# A minibinder against UPF0102 protein GM556_03450

Target, UPF0102 protein GM556_03450 from Acetobacteraceae: MVVKPRFSPSPLRRRRGSLAHKAGLEAEKLAEDYIHHQGFTILARRYRTAYGEIDLLAADDDYLLAIEVKQRTTLGEARYAVSTRQSQRLLRAFQLVIETHPEWQRENTRVDVIIIDIAGEIDHIRDALRLT

Starting binder: DIYAPYREALEKMSPEEVEKLISAMKDERIKRIARAQYRKFKESGGGNPLVLMVLRYAIKLHAEAKGISIEEYLKQ

All structures and binding effects here were computed, not measured.

## Helices 4 and 1 against the target's helix

The first variant combined Arg56Tyr and Lys60Glu in binder helix 4. Arg56 had rested against target Gln95, and Lys60 had formed a salt bridge with target Glu99. Predicted binding was greatly diminished, and no reliable pose emerged. Placing an acid opposite Glu99 may have caused repulsion, but the two changes could not be judged separately. The starting binder remained the template, the best design so far.

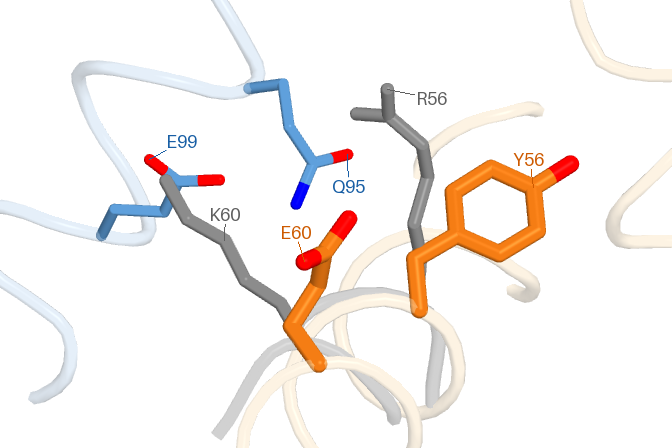
Arg56Tyr and Lys60Glu laid onto the template's pose near target Gln95 and Glu99, with old side chains gray, new ones orange and target residues blue. Each close-up shows one of several predicted models, with close polar atoms joined by dashes; only those that persist from model to model count as bonds in the text.

Met53Tyr replaced a side chain nestled among target Phe94, Gln95, Ile98 and Thr109. The prediction was a large regression from the template. The variant could not be placed with confidence, perhaps because a rigid ring fitted poorly where a flexible, unbranched chain had sat.

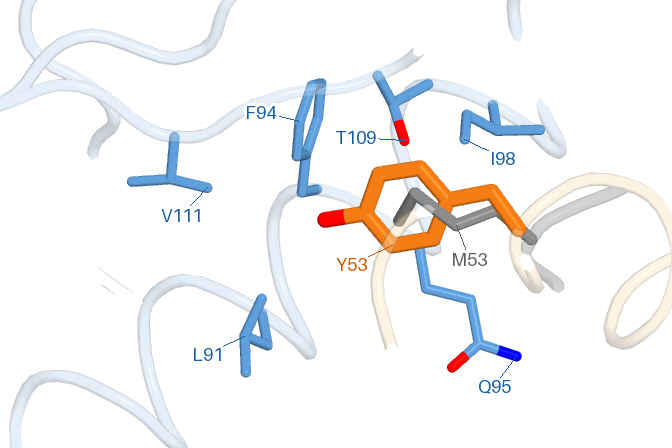
Met53Tyr with target Leu91, Phe94, Gln95, Ile98 and Thr109.

Tyr57Phe removed the hydroxyl from a ring lying against target Glu99. Compared with the template, modelled binding was worse. The pose was uncertain, so a useful polar role for the hydroxyl was only a guess.

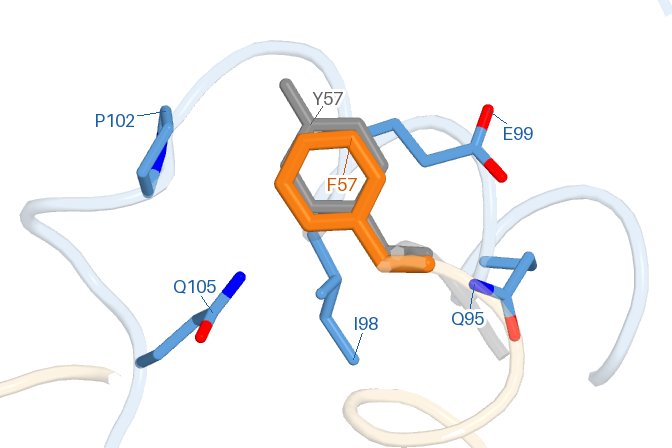
Tyr57Phe with target Ile98, Glu99, Pro102 and Gln105.

Tyr3Leu changed a helix 1 residue that touched target Leu91 and hydrogen-bonded to target Gln95. Binding dropped sharply, according to the model. No dependable pose was found, but leucine lacks both the ring and the hydroxyl, and either loss could have mattered.

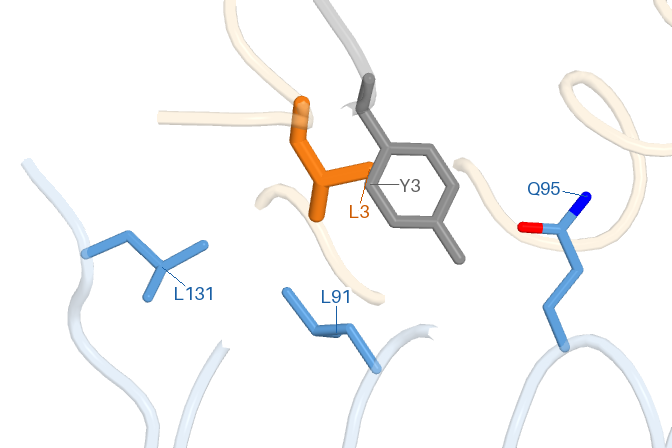
Tyr3Leu with target Leu91, Gln95 and Leu131.

## Helix 4 between the target's helix and strand

Leu50Phe enlarged a residue seated between Leu91 and Phe94 of the target's helix and Thr109, Arg110 and Val111 of its strand. The change diminished predicted binding. The binder's placement became uncertain, possibly because phenylalanine, although hydrophobic, was the wrong shape for this space.

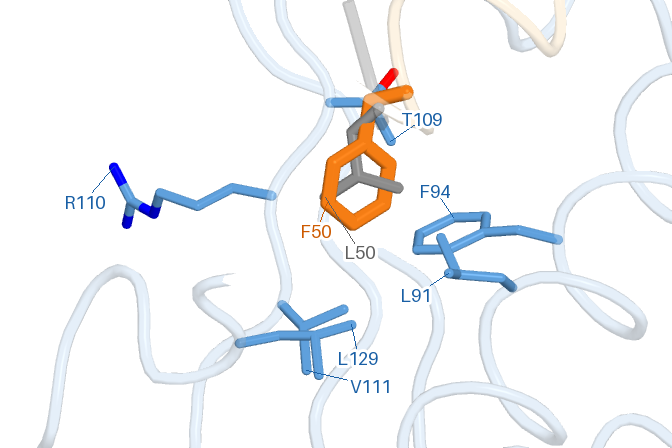
Leu50Phe with target Leu91, Phe94, Thr109, Arg110 and Val111.

Val54Met lengthened a short, branched side chain that touched target Gln105. It was a large predicted improvement and became the template. Met54 reached target Ile98 and Thr109, probably filling space that valine had left open. Binder Tyr57 also settled against target Gln105 and hydrogen-bonded to it, while binder Ile33 drew back from target Gln105 and Arg106, and Leu50 from target Thr109.

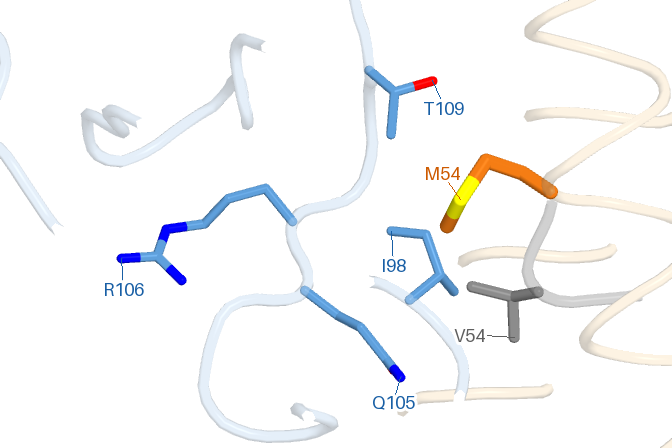
Val54Met with target Ile98, Gln105, Arg106 and Thr109.

## Polar side chains on helices 3 and 4

Lys40Ser shortened a helix 3 residue that hydrogen-bonded to target Asn108. Against the new template, computed binding was far worse. Ser40 made no lasting contact, apparently being too short to bridge the gap. Binder Tyr57 also lost its hydrogen bond to target Gln105, and added packing elsewhere did not compensate.

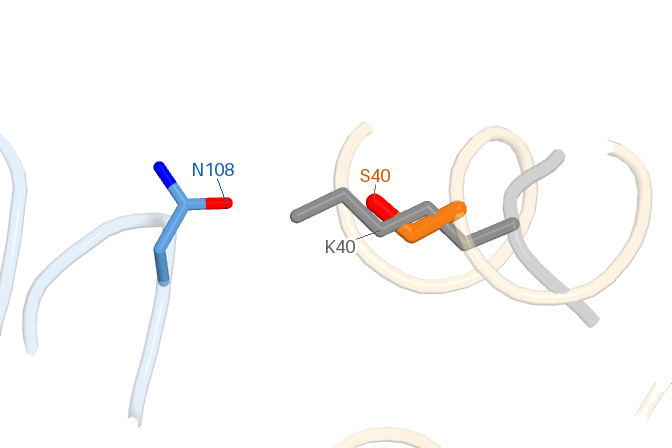
Lys40Ser with target Asn108.

Lys60His changed only the salt-bridge partner of target Glu99. Predicted binding fell steeply, leaving no trustworthy pose. Histidine is shorter than lysine and mostly uncharged at neutral pH, so this position probably favored a long, positive side chain, consistent with the earlier variant containing Lys60Glu.

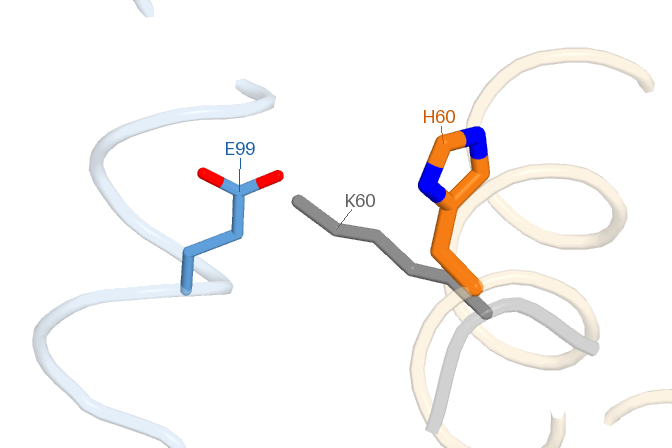
Lys60His with target Glu99.

Gln37Asn shortened a helix 3 amide that hydrogen-bonded to the backbone of target Glu107. Modelled binding was enhanced, and the change joined Val54Met in the template. Asn37 also bonded to that backbone, so the contacts did not explain the gain. A shorter side chain may have given up less freedom on binding.

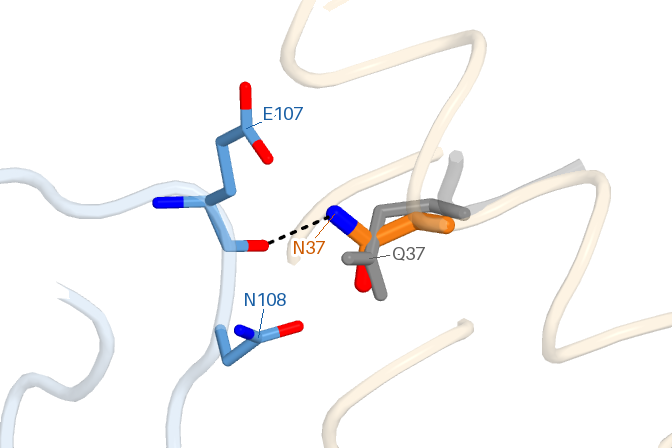
Gln37Asn with target Glu107 and Asn108.

## Helix 3 along the target's loop

Ile33Tyr put a ring where isoleucine only grazed target Gln105, Arg106 and Glu107. This was a large predicted regression. Tyr33 pressed more closely against the same residues, so the contacts offered no clear explanation. Its bulk may have been awkward beside the loop, a reminder that more contact need not mean a better fit.

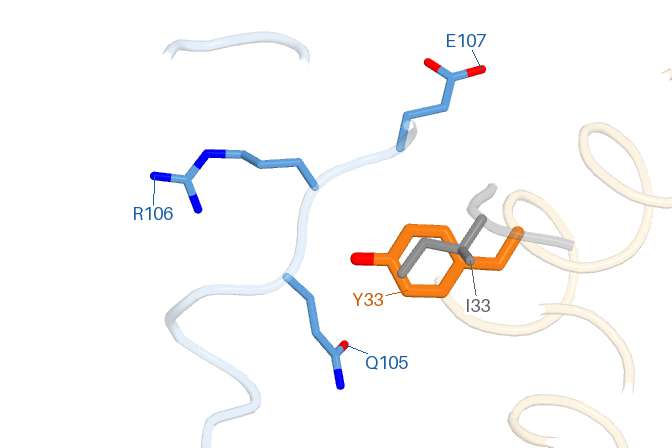
Ile33Tyr with target Gln105, Arg106 and Glu107.

Ile33Glu was paired with Leu50Ile in helix 4. Ile33 had skimmed the same loop, while Leu50 had touched target Leu91, Phe94, Arg110, Val111 and Leu129. The variant was predicted to bind far worse than the template and had no convincing pose. An acid near target Glu107, branching nearer the backbone at binder position 50, or both could have been responsible.

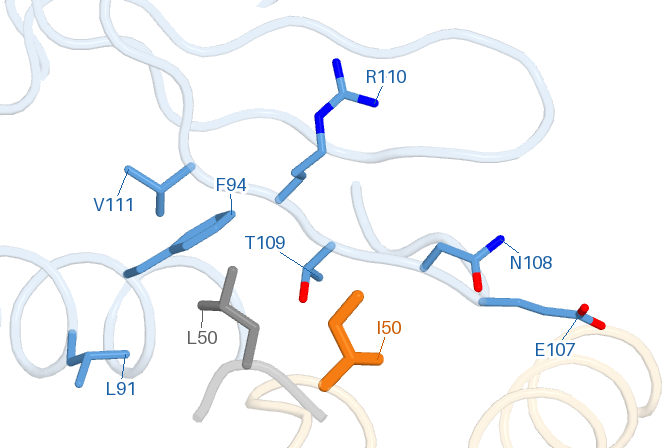
Leu50Ile laid onto the template's pose, with target Leu91, Phe94, Arg110 and Val111.

Ile33Ser made the residue brushing that loop small and polar. Binding dropped heavily in the model. Ser33 gained a hydrogen bond to the backbone of target Glu107, but binder Arg29 and Tyr57 lost theirs to target Gln105, and Met53 left target Ile98. Taken together, the variants suggested that a medium-sized hydrophobic residue here helped position its neighbors.

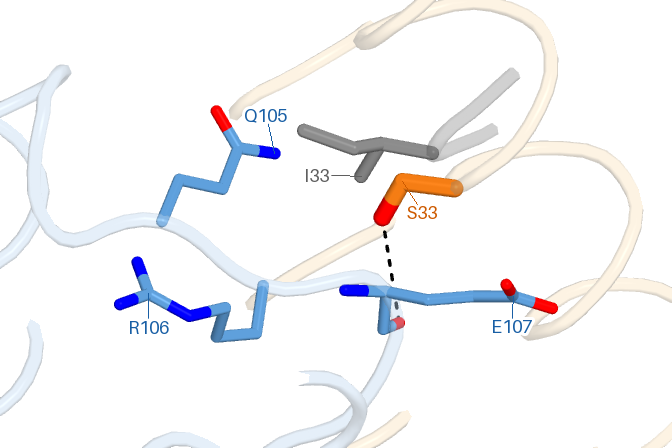
Ile33Ser with target Gln105, Arg106 and Glu107.

Ile30Leu came with Lys75Arg in helix 5. Ile30 had only just reached target Gln105, and Lys75 had no persistent target contact. Predicted binding was greatly enhanced, and both changes entered the template. Leu30 lay against target Pro102 and Gln105, while Arg75 found no regular partner. Binder Arg29 gained a hydrogen bond to the backbone of target Glu103 but approached the like-charged target Arg106, and some hydrogen bonding to Gln105 was lost. Better leucine packing was a plausible cause, although neither change was tested alone.

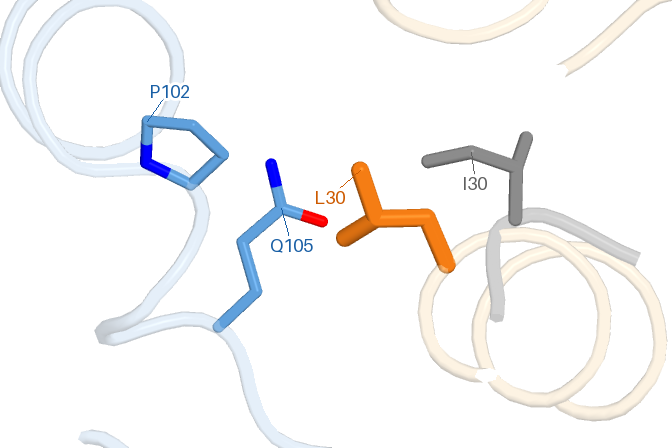
Ile30Leu with target Pro102 and Gln105.

Leu30Trp enlarged the residue now resting on target Pro102 and Gln105. The model gave a large regression from the updated template. Trp30 kept Gln105 but lost Pro102, and binder Ile2 and Tyr3 lost packing against target Gln88 and Gln95, respectively. The large ring may have shifted the whole binder.

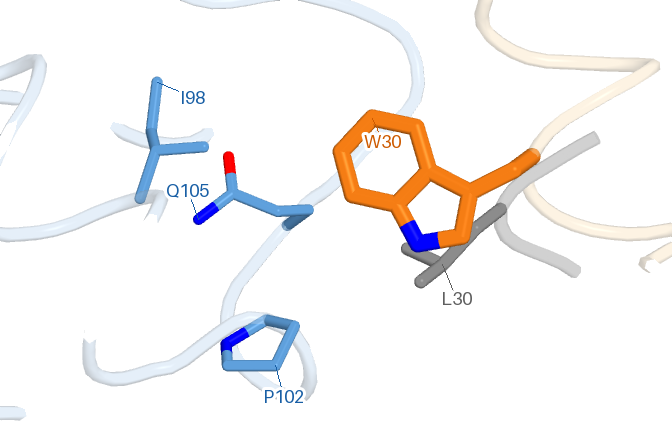
Leu30Trp with target Ile98, Pro102 and Gln105.

Arg29Gln and Lys40Gln each removed a positive charge. Arg29 had hydrogen-bonded to the backbone of target Glu103 and Gln105, and Lys40 to target Asn108 and the Glu107 backbone. Expected binding was far worse than the template's. Gln29 merely brushed target Pro102 and Gln105, Gln40 kept only Asn108, and binder Leu30 lost its packing. The backbone bonds may have been worth more than any relief from repulsion by target Arg106, but neither change could be blamed individually.

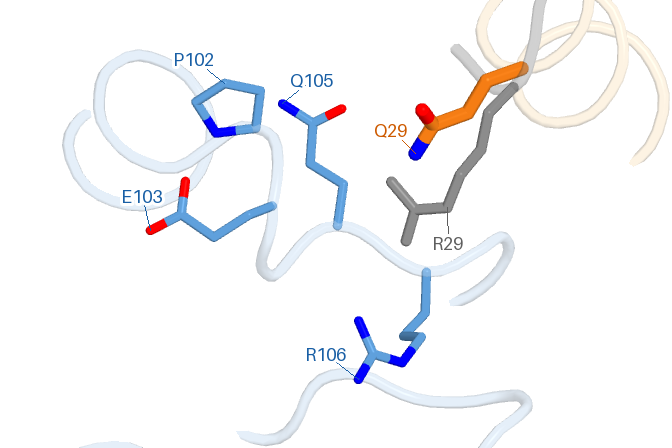
Arg29Gln with target Pro102, Glu103, Gln105 and Arg106.

## The amino terminus and the middle of helix 4

Asp1Glu lengthened the binder's first residue, which lightly touched target Gln88. Predicted binding held about steady, and the template kept Asp1. Glu1 made no stable contact, suggesting that the length of this peripheral acid mattered little.

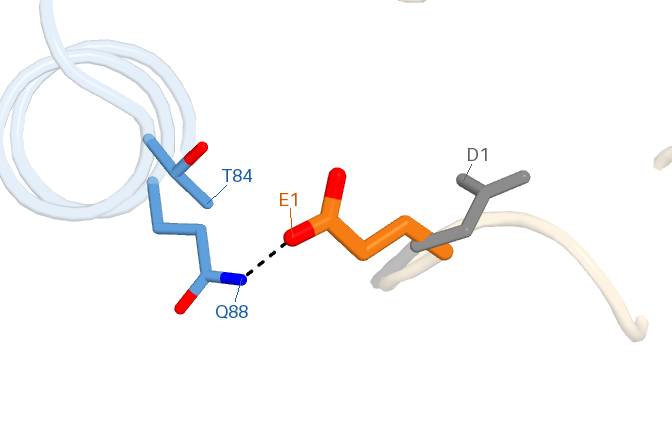
Asp1Glu with target Thr84 and Gln88.

Met53Tyr was tried again on the current template, where Met53 touched target Phe94, Gln95 and Ile98. Computed binding was greatly diminished. Tyr53 kept Gln95 and Ile98 and hydrogen-bonded to target Glu99, but lost Phe94, while binder Ile2 and Tyr3 also lost some packing. The new polar bond apparently could not make up for a poorer hydrophobic fit.

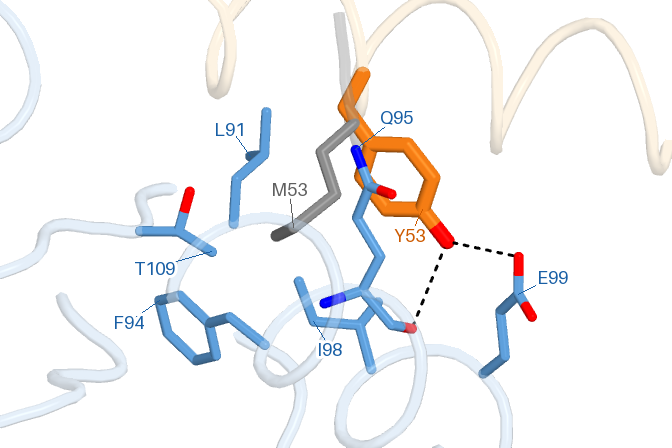
Met53Tyr with target Phe94, Gln95, Ile98 and Glu99.

Met53Ile offered the same target patch a branched hydrophobic side chain. It was predicted to be a large step back from the template. Ile53 touched target Leu91 and Gln95 but missed Phe94 and Ile98, and binder Asn48 and Leu50 lost target Arg130 and Thr109, respectively. Methionine's reach and flexibility therefore seemed to matter beyond its hydrophobicity.

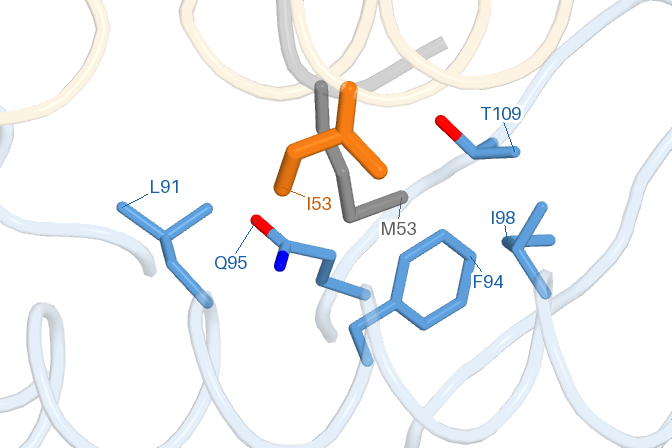
Met53Ile with target Leu91, Phe94, Gln95 and Ile98.

## The whole interface

The best design carried Ile30Leu, Gln37Asn, Val54Met and Lys75Arg. It was predicted to bind far better than the starting binder, with a confidently modelled interface.

Final binder: DIYAPYREALEKMSPEEVEKLISAMKDERLKRIARANYRKFKESGGGNPLVLMMLRYAIKLHAEAKGISIEEYLRQ

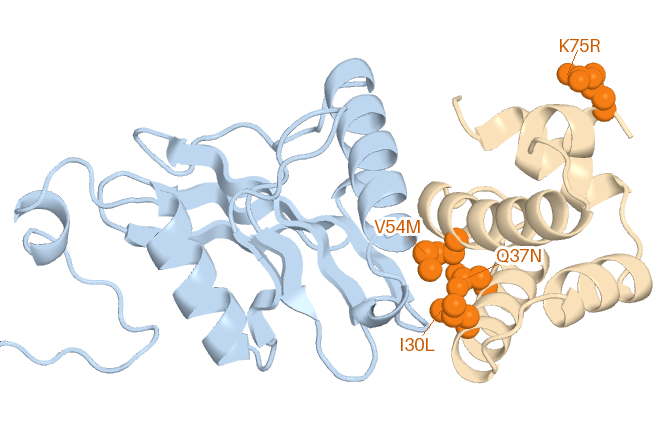
The final complex, with the target pale blue, the binder pale orange and the side chains that differ from the start as orange spheres.

The predictions favored a hydrophobic center on binder helix 4, with Leu50 and the flexible Met53 and Met54 covering target Leu91, Phe94, Ile98 and the neighboring strand. Around it they favored tyrosines at binder positions 3 and 57 and a long, positive side chain at 60, facing target Glu99.

Along the target's stretch from Pro102 to Asn108, they favored medium-sized aliphatic residues at binder positions 30 and 33 and a short amide at 37. Lys40, and probably Arg29, supplied the reach for hydrogen bonds to the target's backbone.

They disfavored aromatic rings at binder positions 30, 33, 50 and 53, branching close to the backbone at 53 and 54, and serine at 33 or 40. A new hydrogen bond did not pay when it came at the expense of the central packing.